# Minibinder mutations against a gamma-glutamylcyclotransferase AIG2-like protein

The target was a gamma-glutamylcyclotransferase AIG2-like domain-containing protein from Cyanobacteriota, possibly a single domain of it.

Target sequence: MTDEPLSTLLRVFVYGSLKPGGFYYDRYCAGKVIKAQPAIVPGCLYGLPMGYPAMTEGAGTVHGVLLTFNDFGVLDNLDELEGYDPDLPSYENEYERRWLEVFDSKGESLGSAWAYVMKQQQAEQLGGTLIPKGNWQPS

Starting binder sequence: QEEEKVLSTKELIILLLKRFIKRFAKHSDSFEEFEKEFESLDFDEMSDEELWEFAKEIYELLIQ

The two are predicted to dock like this:
Amino acid sequence: MTDEPLSTLLRVFVYGSLKPGGFYYDRYCAGKVIKAQPAIVPGCLYGLPMGYPAMTEGAGTVHGVLLTFNDFGVLDNLDELEGYDPDLPSYENEYERRWLEVFDSKGESLGSAWAYVMKQQQAEQLGGTLIPKGNWQPS
Amino acid sequence: QEEEKVLSTKELIILLLKRFIKRFAKHSDSFEEFEKEFESLDFDEMSDEELWEFAKEIYELLIQ
């Protein structure tokens, strides 16, 4: 269907400082979010010594929030915050932006969303510690 | 293709520093001052520990 309304909705899965109550939520998300709901993504979660988390690929479960925005300009700001530039080699990016399937607490699909993912080797190299339950709480 | 390059720990810390400084400077009226300070630093002369401490200091400014 080539004439569907172009998606004016930006969907982002957040699991760290961008979650409601996280340090960056008010600056980057509040007032622009039209929907927020709890969600999970398959993967592993590391706590970094600097005090923020990183999701990696892996067999675990990462708990977060699916945010929906009606302004795609938000994505440019999130890319800058997360240190992602699609024109750079992957080793120069702190996080990679991935389009991935997101699930509710019952394991049913909520569709796909953007998420910022770090390579496991990089998370470990930065001194990351696995968070076994995959849930990071803003402080 | 060099996309598979693995950065050293020092290179990763410097990457984080550059991002923190850029983000801090973007929200400051003194962007030129912060840019000059960053350009005057010789990160190669700093130890990994010094780089980590510097990164922590900049990050704490960001989250104030």
């Amino acid at each position: 269907m080539t004439d569907e309304p172009l998606s004016t909705l930006l969907r982002v899965f957040v699991y760290g400082s961008l979650k409601p109550g996280g340090f960056y939520y008010d600056r980057y998300c509040a007032g622009k979010v039209i929907k927020a709901q709890p969600a999970i993504v398959p993967g592993c979660l590391y706590g970094l010594p600097m005090g923020y988390p990183a999701m990696t690929e892996g067999a675990g479960t990462v708990h977060g929030v699916l945010l929906t925005f009606n302004d795609f300009g938000v994505l440019d700001n999130l890319d800058e915050l997360e240190g992602y530039d699609p024109d750079l080699p992957s080793y120069e990016n702190e996080y990679e932006r991935r389009w991935l399937e997101v699930f509710d607490s019952k394991g049913e699909s909520l569709g796909s969303a953007w998420a910022y993912v770090m390579k496991q080797q990089q998370a470990e190299q930065l001194g990351g510690t696995l968070i076994p339950k995959g849930n990071w709480q803003p402080s | 293709q060099e996309e598979e390059k693995v950065l050293s720990t020092k290179e990763l810390i410097i990457l984080l520093l550059k991002r923190f400084i850029k983000r801090f400077a973007k929200h400051s009226d003194s962007f030129e001052e912060f840019e000059k300070e960053f350009e005057s630093l010789d990160f190669d002369e700093m130890s990994d520990e010094e780089l980590w401490e510097f990164a922590k200091e900049i990050y704490e400014l960001l989250i104030q």

All structures here were modeled, and every effect on binding is a prediction, not a measurement.

## Design 1: L16Y and W52I

Binding to the target under L16Y and W52I was predicted to improve over the starting binder, the first baseline. In binder helix 1, L16 had rested against target E94 alone. Tyrosine reached across target Y91, E92, N93, E94 and Q122, hydrogen-bonding to Q122 and the Y91 backbone. In binder helix 3, the smaller I52 kept target M50 and traded L126 for P49.

A broad ring with a polar tip plausibly suited this largely polar patch, though the two mutations were not tested apart. Both entered the baseline.

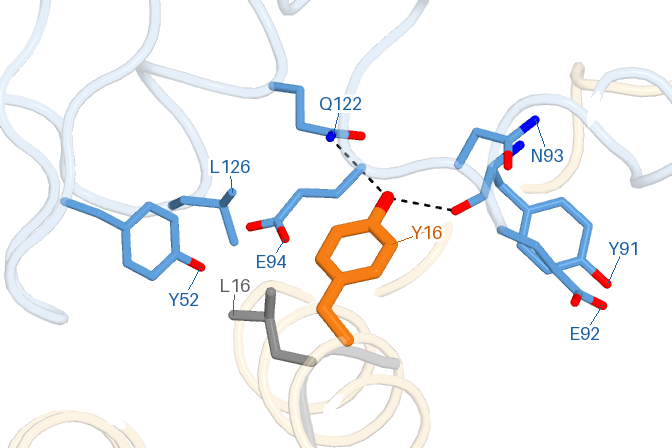
L16Y near target Y91, E92, E94 and Q122, with the old side chain gray, the new one orange and target residues blue. These views use one predicted model apiece and draw its polar contacts as dashes; only those that persist from model to model count as bonds in the text.

## Design 2: E2D and K56R

With E2D and K56R introduced, binding was predicted to weaken. Binder position 2, in the N-terminal loop, made no lasting target contact as either acid. In helix 3, R56 lay against target M50 as lysine had and added a hydrogen bond to the target P49 backbone. However, binder I13 and Y59 both lost M50, so the new bond may have come at the cost of nonpolar packing. Neither mutation was kept.

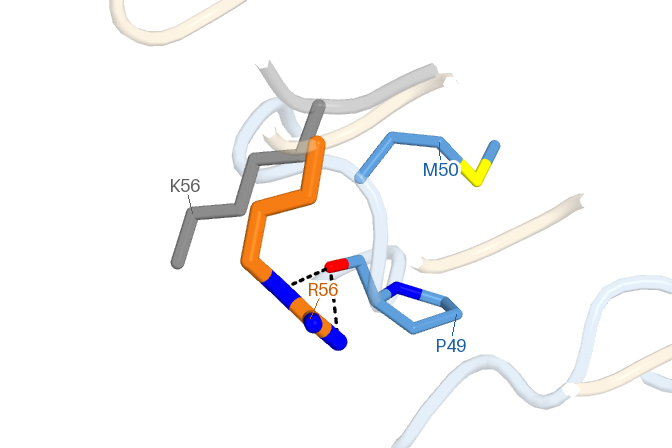
K56R beside target P49 and M50.

## Design 3: Y59R and I63R

Against the target, the Y59R/I63R form was predicted to perform worse than the baseline. In binder helix 3, Y59 had covered target M50 and Y52, and I63 had covered target F23 and Y24. The variant could not be placed reliably, so its contacts were unknown. Flexible, charged arginines were probably a poor match for this aromatic and nonpolar surface. The baseline stood.

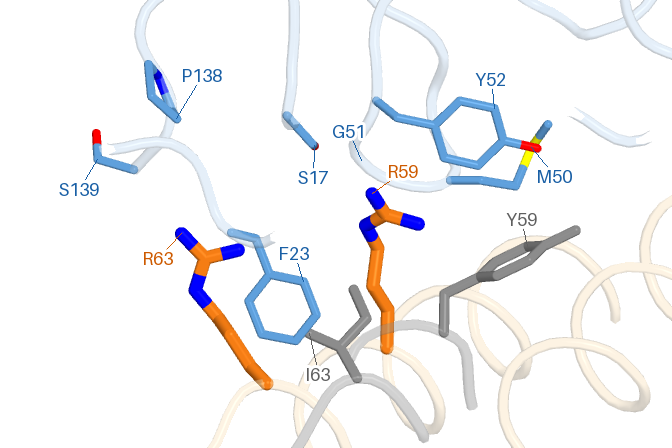
Y59R and I63R near target F23, M50, G51 and Y52.

## Design 4: E2D and A55I

Predicted binding under E2D and A55I was improved. Binder position 2 again stayed clear of the target. In helix 3, A55 had only grazed target M50, whereas isoleucine was long enough to pack against it. Binder Y16 added contact with target L126, and its hydrogen bond to the target backbone moved from Y91 to E94.

Since E2D also appeared in the weaker design 2, filling the space beside M50 was the likelier source of the gain. Both mutations joined the baseline.

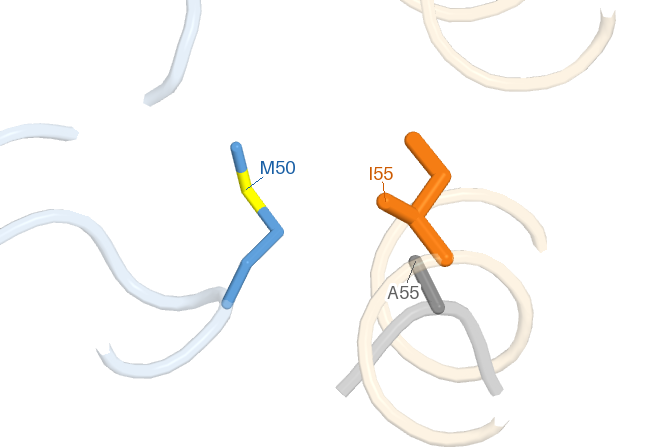
A55I beside target M50.

## Design 5: L7E and R23Y

Introducing L7E and R23Y was predicted to weaken binding sharply. In the binder's N-terminal loop, L7 had lain against target Y91 while its backbone hydrogen-bonded to target Q125. In helix 1, R23 had formed a salt bridge with target E94. No dependable binding mode emerged. Putting a charge beside the aromatic ring and removing one beside the acid could each have hurt, and the pair was dropped.

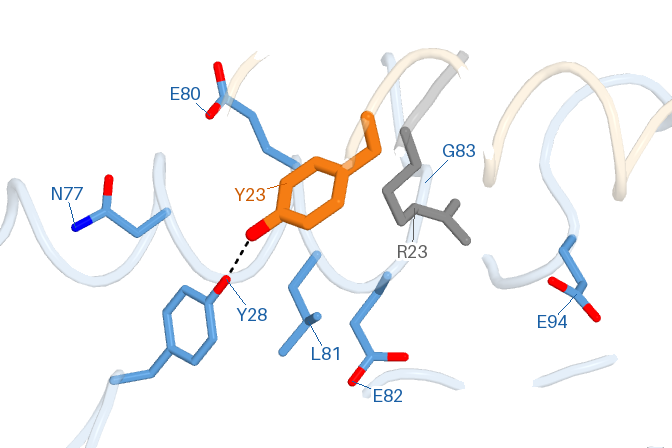
R23Y near target E80, L81, G83 and E94.

## Design 6: R19D and K26L

The R19D/K26L form was predicted to perform far worse against the target than the baseline. In binder helix 1, R19 had formed a salt bridge with target E94 and a hydrogen bond to the target G83 backbone. Aspartate instead put a negative charge close to E94. Binder K26 had paired with target E80, which leucine only brushed. Trading these salt bridges for a likely repulsion offered a ready explanation, and the baseline was unchanged.

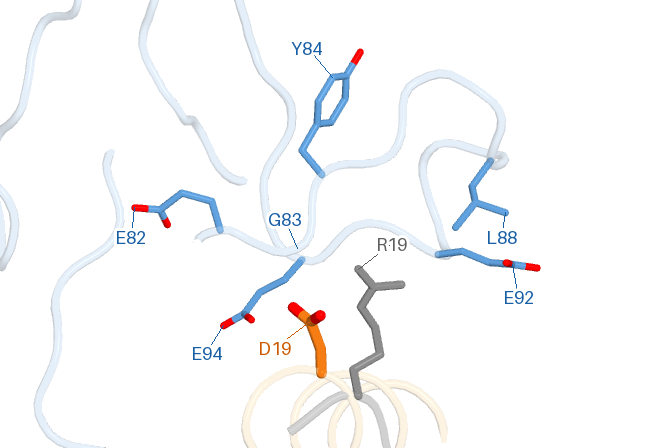
R19D near target G83, E92 and E94.

## Design 7: E3D and L15I

Binding under E3D and L15I was predicted to be impaired. Binder E3, in the N-terminal loop, had no persistent partner, and aspartate just reached target S90. At binder position 15 in helix 1, leucine and isoleucine both skimmed target Y91 and E92. Isoleucine's branch near the backbone is less favorable in a helix, but the contacts gave no clear cause. Neither mutation was retained.

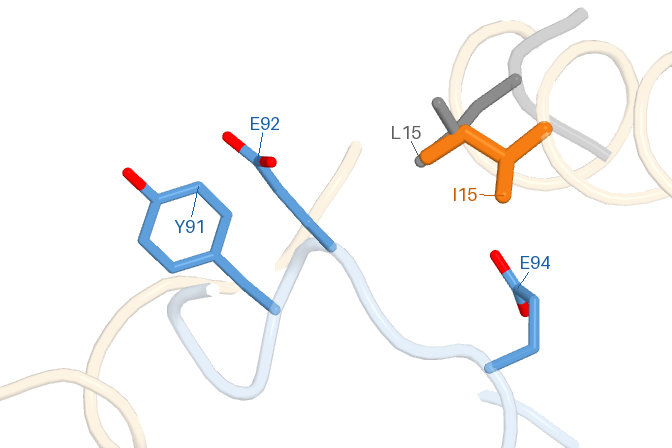
L15I near target Y91, E92 and E94.

## Design 8: H27K and I63V

When H27K and I63V were introduced, modeled binding weakened. In binder helix 1, H27 had lightly touched target E80. Lysine hydrogen-bonded to target Y28 but brought its positive charge close to target R27. In binder helix 3, the shorter V63 kept target F23 and lost Y24. Repulsion, reduced coverage of the aromatic pair, or both may have outweighed the new bond. The baseline was kept.

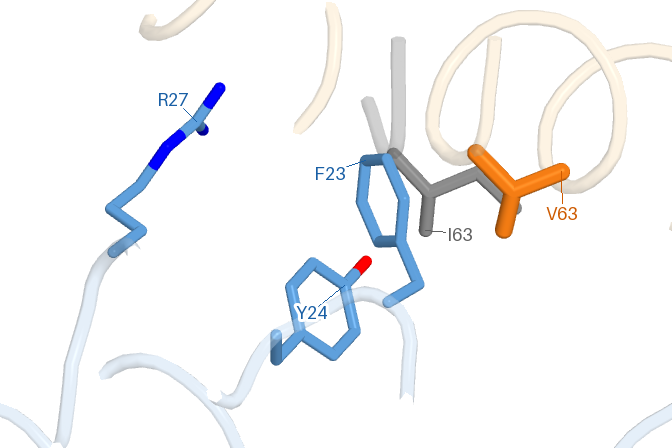
I63V near target F23, Y24 and R27.

## Design 9: T9Q and L12K

Against the target, the T9Q/L12K form was expected to do much worse than the baseline. Early in binder helix 1, T9 had sat at the edge of target Q125, and L12 had nestled against target Q122, Q125 and L126. The variant's position on the target was uncertain. Lysine would have brought a charge to an uncharged patch, although a cost from T9Q could not be excluded. Both were discarded.

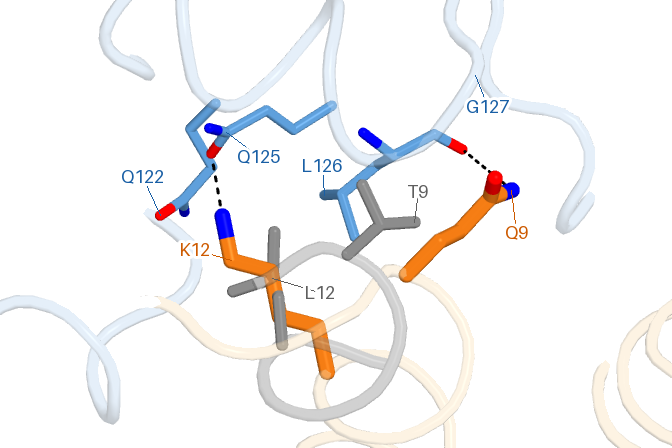
L12K and T9Q near target Q122, Q125 and L126.

## Design 10: S8Y and Q64D

Binding under S8Y and Q64D was predicted to be severely impaired. Binder S8, just before helix 1, had made only glancing contact with target Q125, and the binder's C-terminal Q64 had no regular partner. The variant gave no trustworthy complex, and these sparse contacts did not explain why. Serine often caps the start of a helix, so tyrosine might have disturbed the binder itself. The baseline stood.

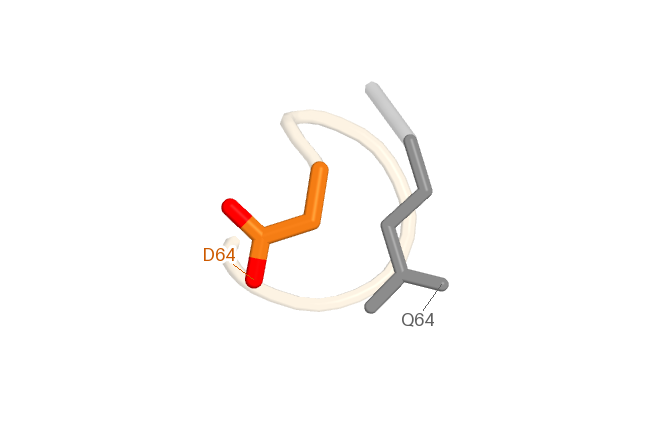
Q64D, with no target residue close enough to be drawn.

## Design 11: R19F and I55V

With R19F and I55V in the binder, predicted binding fell steeply. Binder F19 lay against target N93 and E94, but its ring could not replace arginine's salt bridge to E94 or its hydrogen bond to the target G83 backbone. Binder V55 still met target M50, while binder Y59 and I63 both lost target Y24. Leaving E94 without a donor at position 19 probably hurt, and the smaller valine may have added to it. Neither was kept.

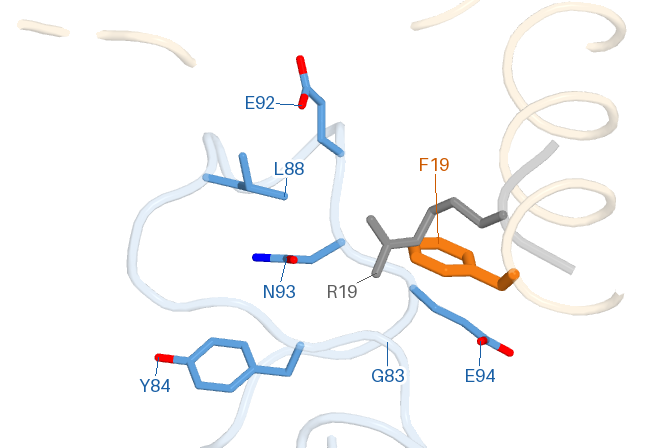
R19F near target G83, N93 and E94.

## Design 12: L7M and H27N

The L7M/H27N form was predicted to fall far below the baseline against the target. Binder M7 preserved both the packing against target Y91 and the backbone hydrogen bond to target Q125. At binder position 27, a faint contact with target E80 became a faint one with target R27. Binder Y16 also stopped packing against target Q122, but these modest shifts did not account for so large a drop. The pair was set aside.

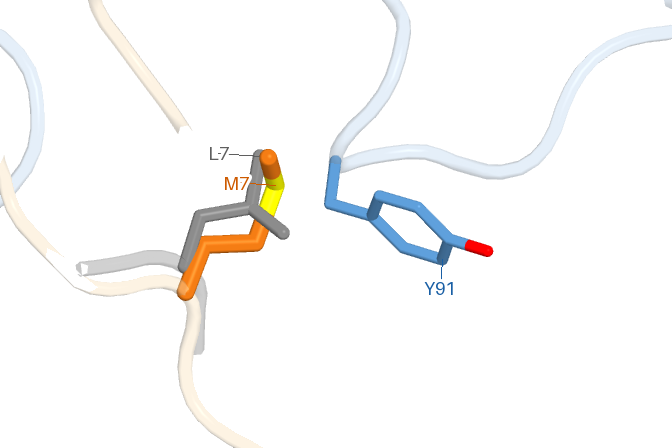
L7M beside target Y91.

## Design 13: L7M and R19E

Binding under L7M and R19E was predicted to be strongly impaired. Both the leucine beside target Y91 and the arginine paired with target E94 were replaced, and the variant could not be positioned with confidence. Like aspartate, glutamate at binder position 19 would be expected to repel E94. L7M had also appeared in design 12, however, so the loss could not be assigned to charge alone. The baseline remained.

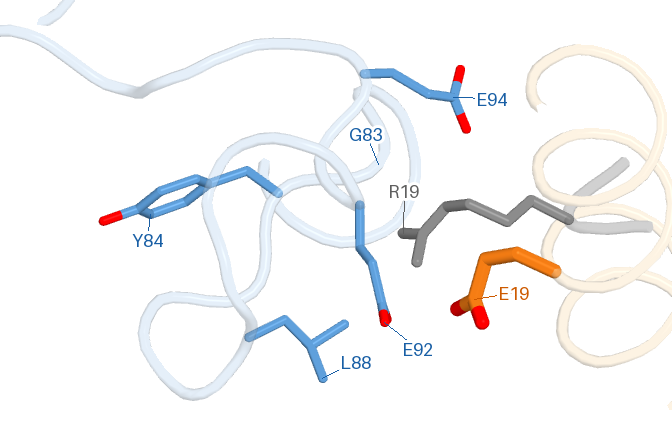
R19E near target G83, E92 and E94, with the variant laid onto the earlier design's pose.

## Design 14: L7Q and I63L

Adding L7Q and I63L was predicted to weaken binding greatly. Binder Q7 kept the contacts with target Y91 and Q125, though with a more polar side chain against the ring. Binder L63, like valine before it, held target F23 but lost Y24. Binder Y16 also lost its hydrogen bond to the target E94 backbone. This suggested that side-chain shape mattered at position 63, although L7Q may have shared the cost. Neither went forward.

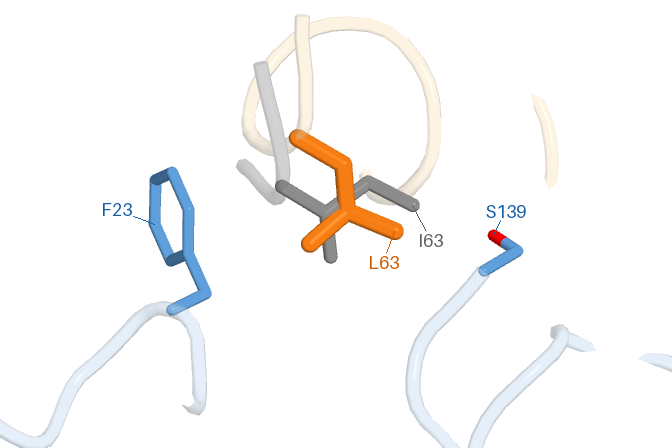
I63L near target F23 and S139, with the old binder laid onto the new pose.

## Design 15: T9N and K56V

Against the target, the T9N/K56V form was predicted to perform far worse than the baseline. Binder T9 had bordered target Q125, and binder K56 had lain along target M50. No reliable arrangement was found for the variant. Valine lacks the reach of lysine's long aliphatic stem and favors helices less, but length alone would not explain the weaker design carrying K56R. Both mutations were dropped.

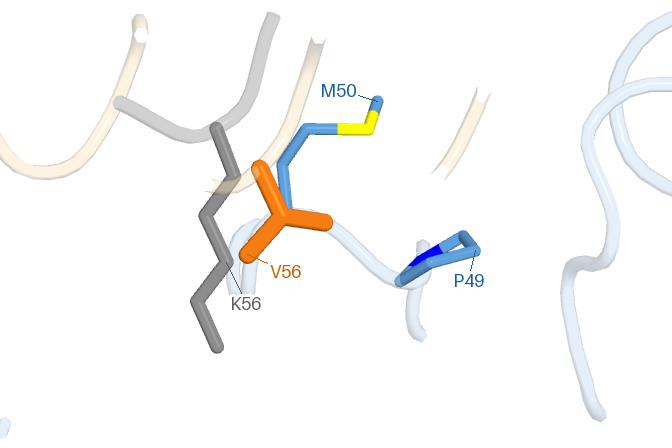
K56V near target P49 and M50.

## Design 16: T9V and Y16G

Predicted binding under T9V and Y16G was greatly impaired. Binder Y16 had spanned target E94, Q122 and L126, with hydrogen bonds to Q122 and the E94 backbone. Glycine removed that side chain and may have loosened helix 1, while T9V removed a hydroxyl near target Q125. The modeled complex was too uncertain to read, but losing the tyrosine seemed the likelier cause. The baseline stood.

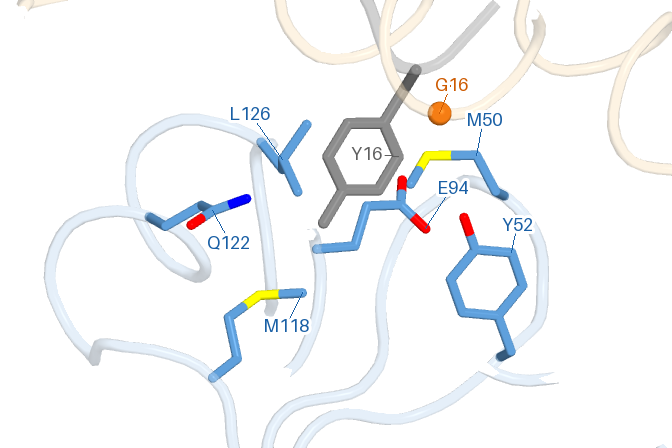
Y16G near target M50, E94, Q122 and L126.

## Design 17: K56Q and Q64F

With K56Q and Q64F introduced, binding was expected to weaken sharply. Glutamine shortened and neutralized the binder side chain beside target M50, and phenylalanine put a nonpolar ring at a binder terminus that had lacked a stable partner. The variant had no dependable placement, leaving the cause open. Every replacement of K56 had accompanied a predicted loss, though always with another mutation. Neither change was kept.

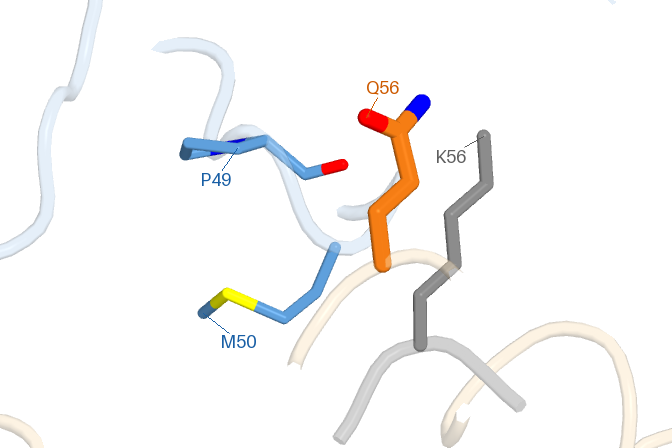
K56Q near target P49 and M50.

## Design 18: R23I and K26E

The R23I/K26E form was predicted to do worse against the target than the baseline. Binder I23 gave up the salt bridge to target E94 and only grazed target E80 and L81. Binder E26 faced target E80 with a like charge where lysine had paired with it. Farther along helix 1, binder L12 lost target Q122 and L126. The poorer charge match probably loosened the helix's fit, and the baseline was retained.

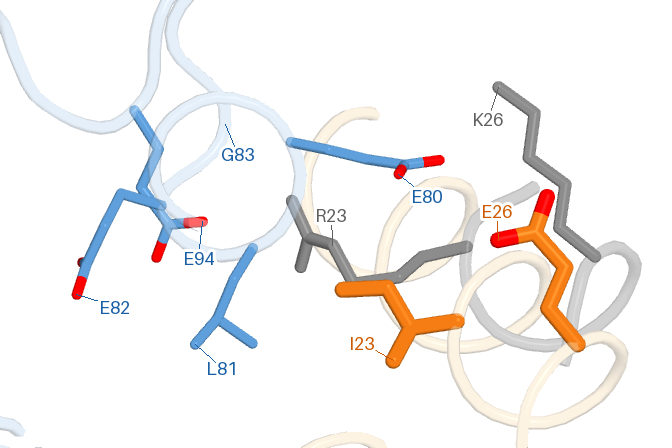
R23I and K26E near target E80, L81 and E94.

## Design 19: R19H and L62M

Binding under R19H and L62M was predicted to be greatly improved. Binder H19 gave up arginine's salt bridge and its bond to the target G83 backbone, but both packed against and hydrogen-bonded to target E94. In binder helix 3, M62 kept leucine's backbone hydrogen bond to target R27. Binder T9 gained a hydrogen bond to target Q125, and binder K26 added packing against target E80.

Histidine may have suited E94 by combining a compact ring with a hydrogen-bond donor, which aspartate, glutamate and phenylalanine lacked. Its share could not be separated from that of L62M. Binder Y16 lost its packing against target Q122 here too, so that loss was unlikely to explain the earlier drops. Both mutations were kept.

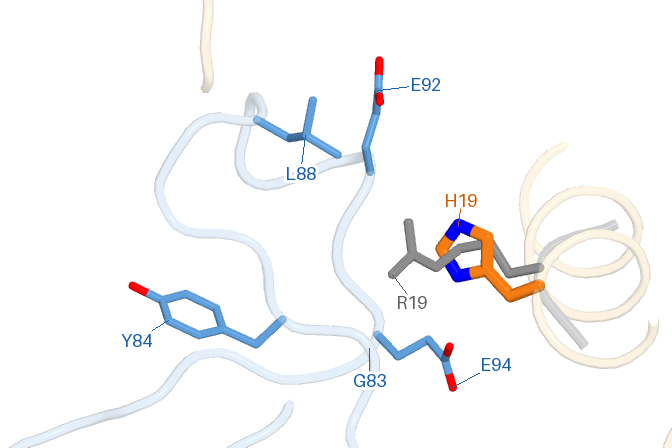
R19H near target G83, E92 and E94.

## The resulting binder

Design 19 was the best overall, carrying E2D, L16Y, R19H, W52I, A55I and L62M. Its interface was modeled with confidence, and its predicted binding was far better than the starting binder's.

Final binder sequence: QDEEKVLSTKELIILYLKHFIKRFAKHSDSFEEFEKEFESLDFDEMSDEELIEFIKEIYELMIQ

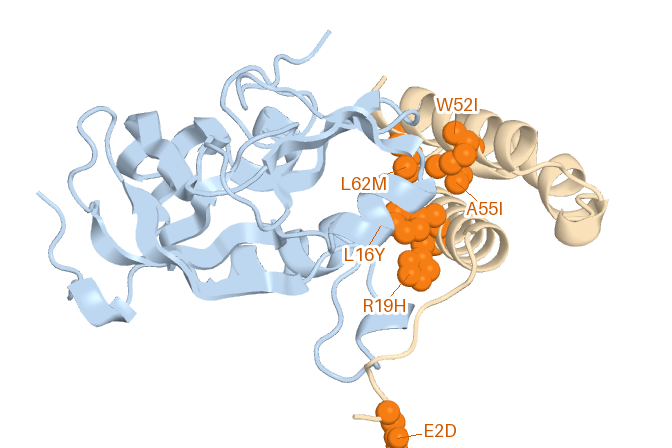
The whole final complex, with the target pale blue, the binder pale orange and the side chains that differ from the start as orange spheres.

## What the predictions favored

Because mutations came in pairs, these preferences were inferences. Along binder helix 1, the predictions favored tyrosine at 16 to span target M50, E94, M118 and L126, and a hydrogen-bond donor at 19 for target E94, with histidine in the best design. They also favored positive side chains at binder 23 and 26, facing target E94 and E80. Binder L7 against target Y91, T9 beside target Q125, and L12 against target Q122, Q125 and L126 were best left in place.

Along binder helix 3, the predictions favored surrounding target M50 with isoleucines at 52 and 55 and the stem of K56. Binder Y59 and I63 covered the aromatic surface formed by target F23, Y24 and Y52.

The changes to avoid were acids facing target E80 or E94, a positive charge beside target R27, new charges on the nonpolar patches, and smaller side chains at binder 16, 55 or 63. Even conservative swaps at binder 7, 56 and 63 appeared only in designs with weaker predicted binding.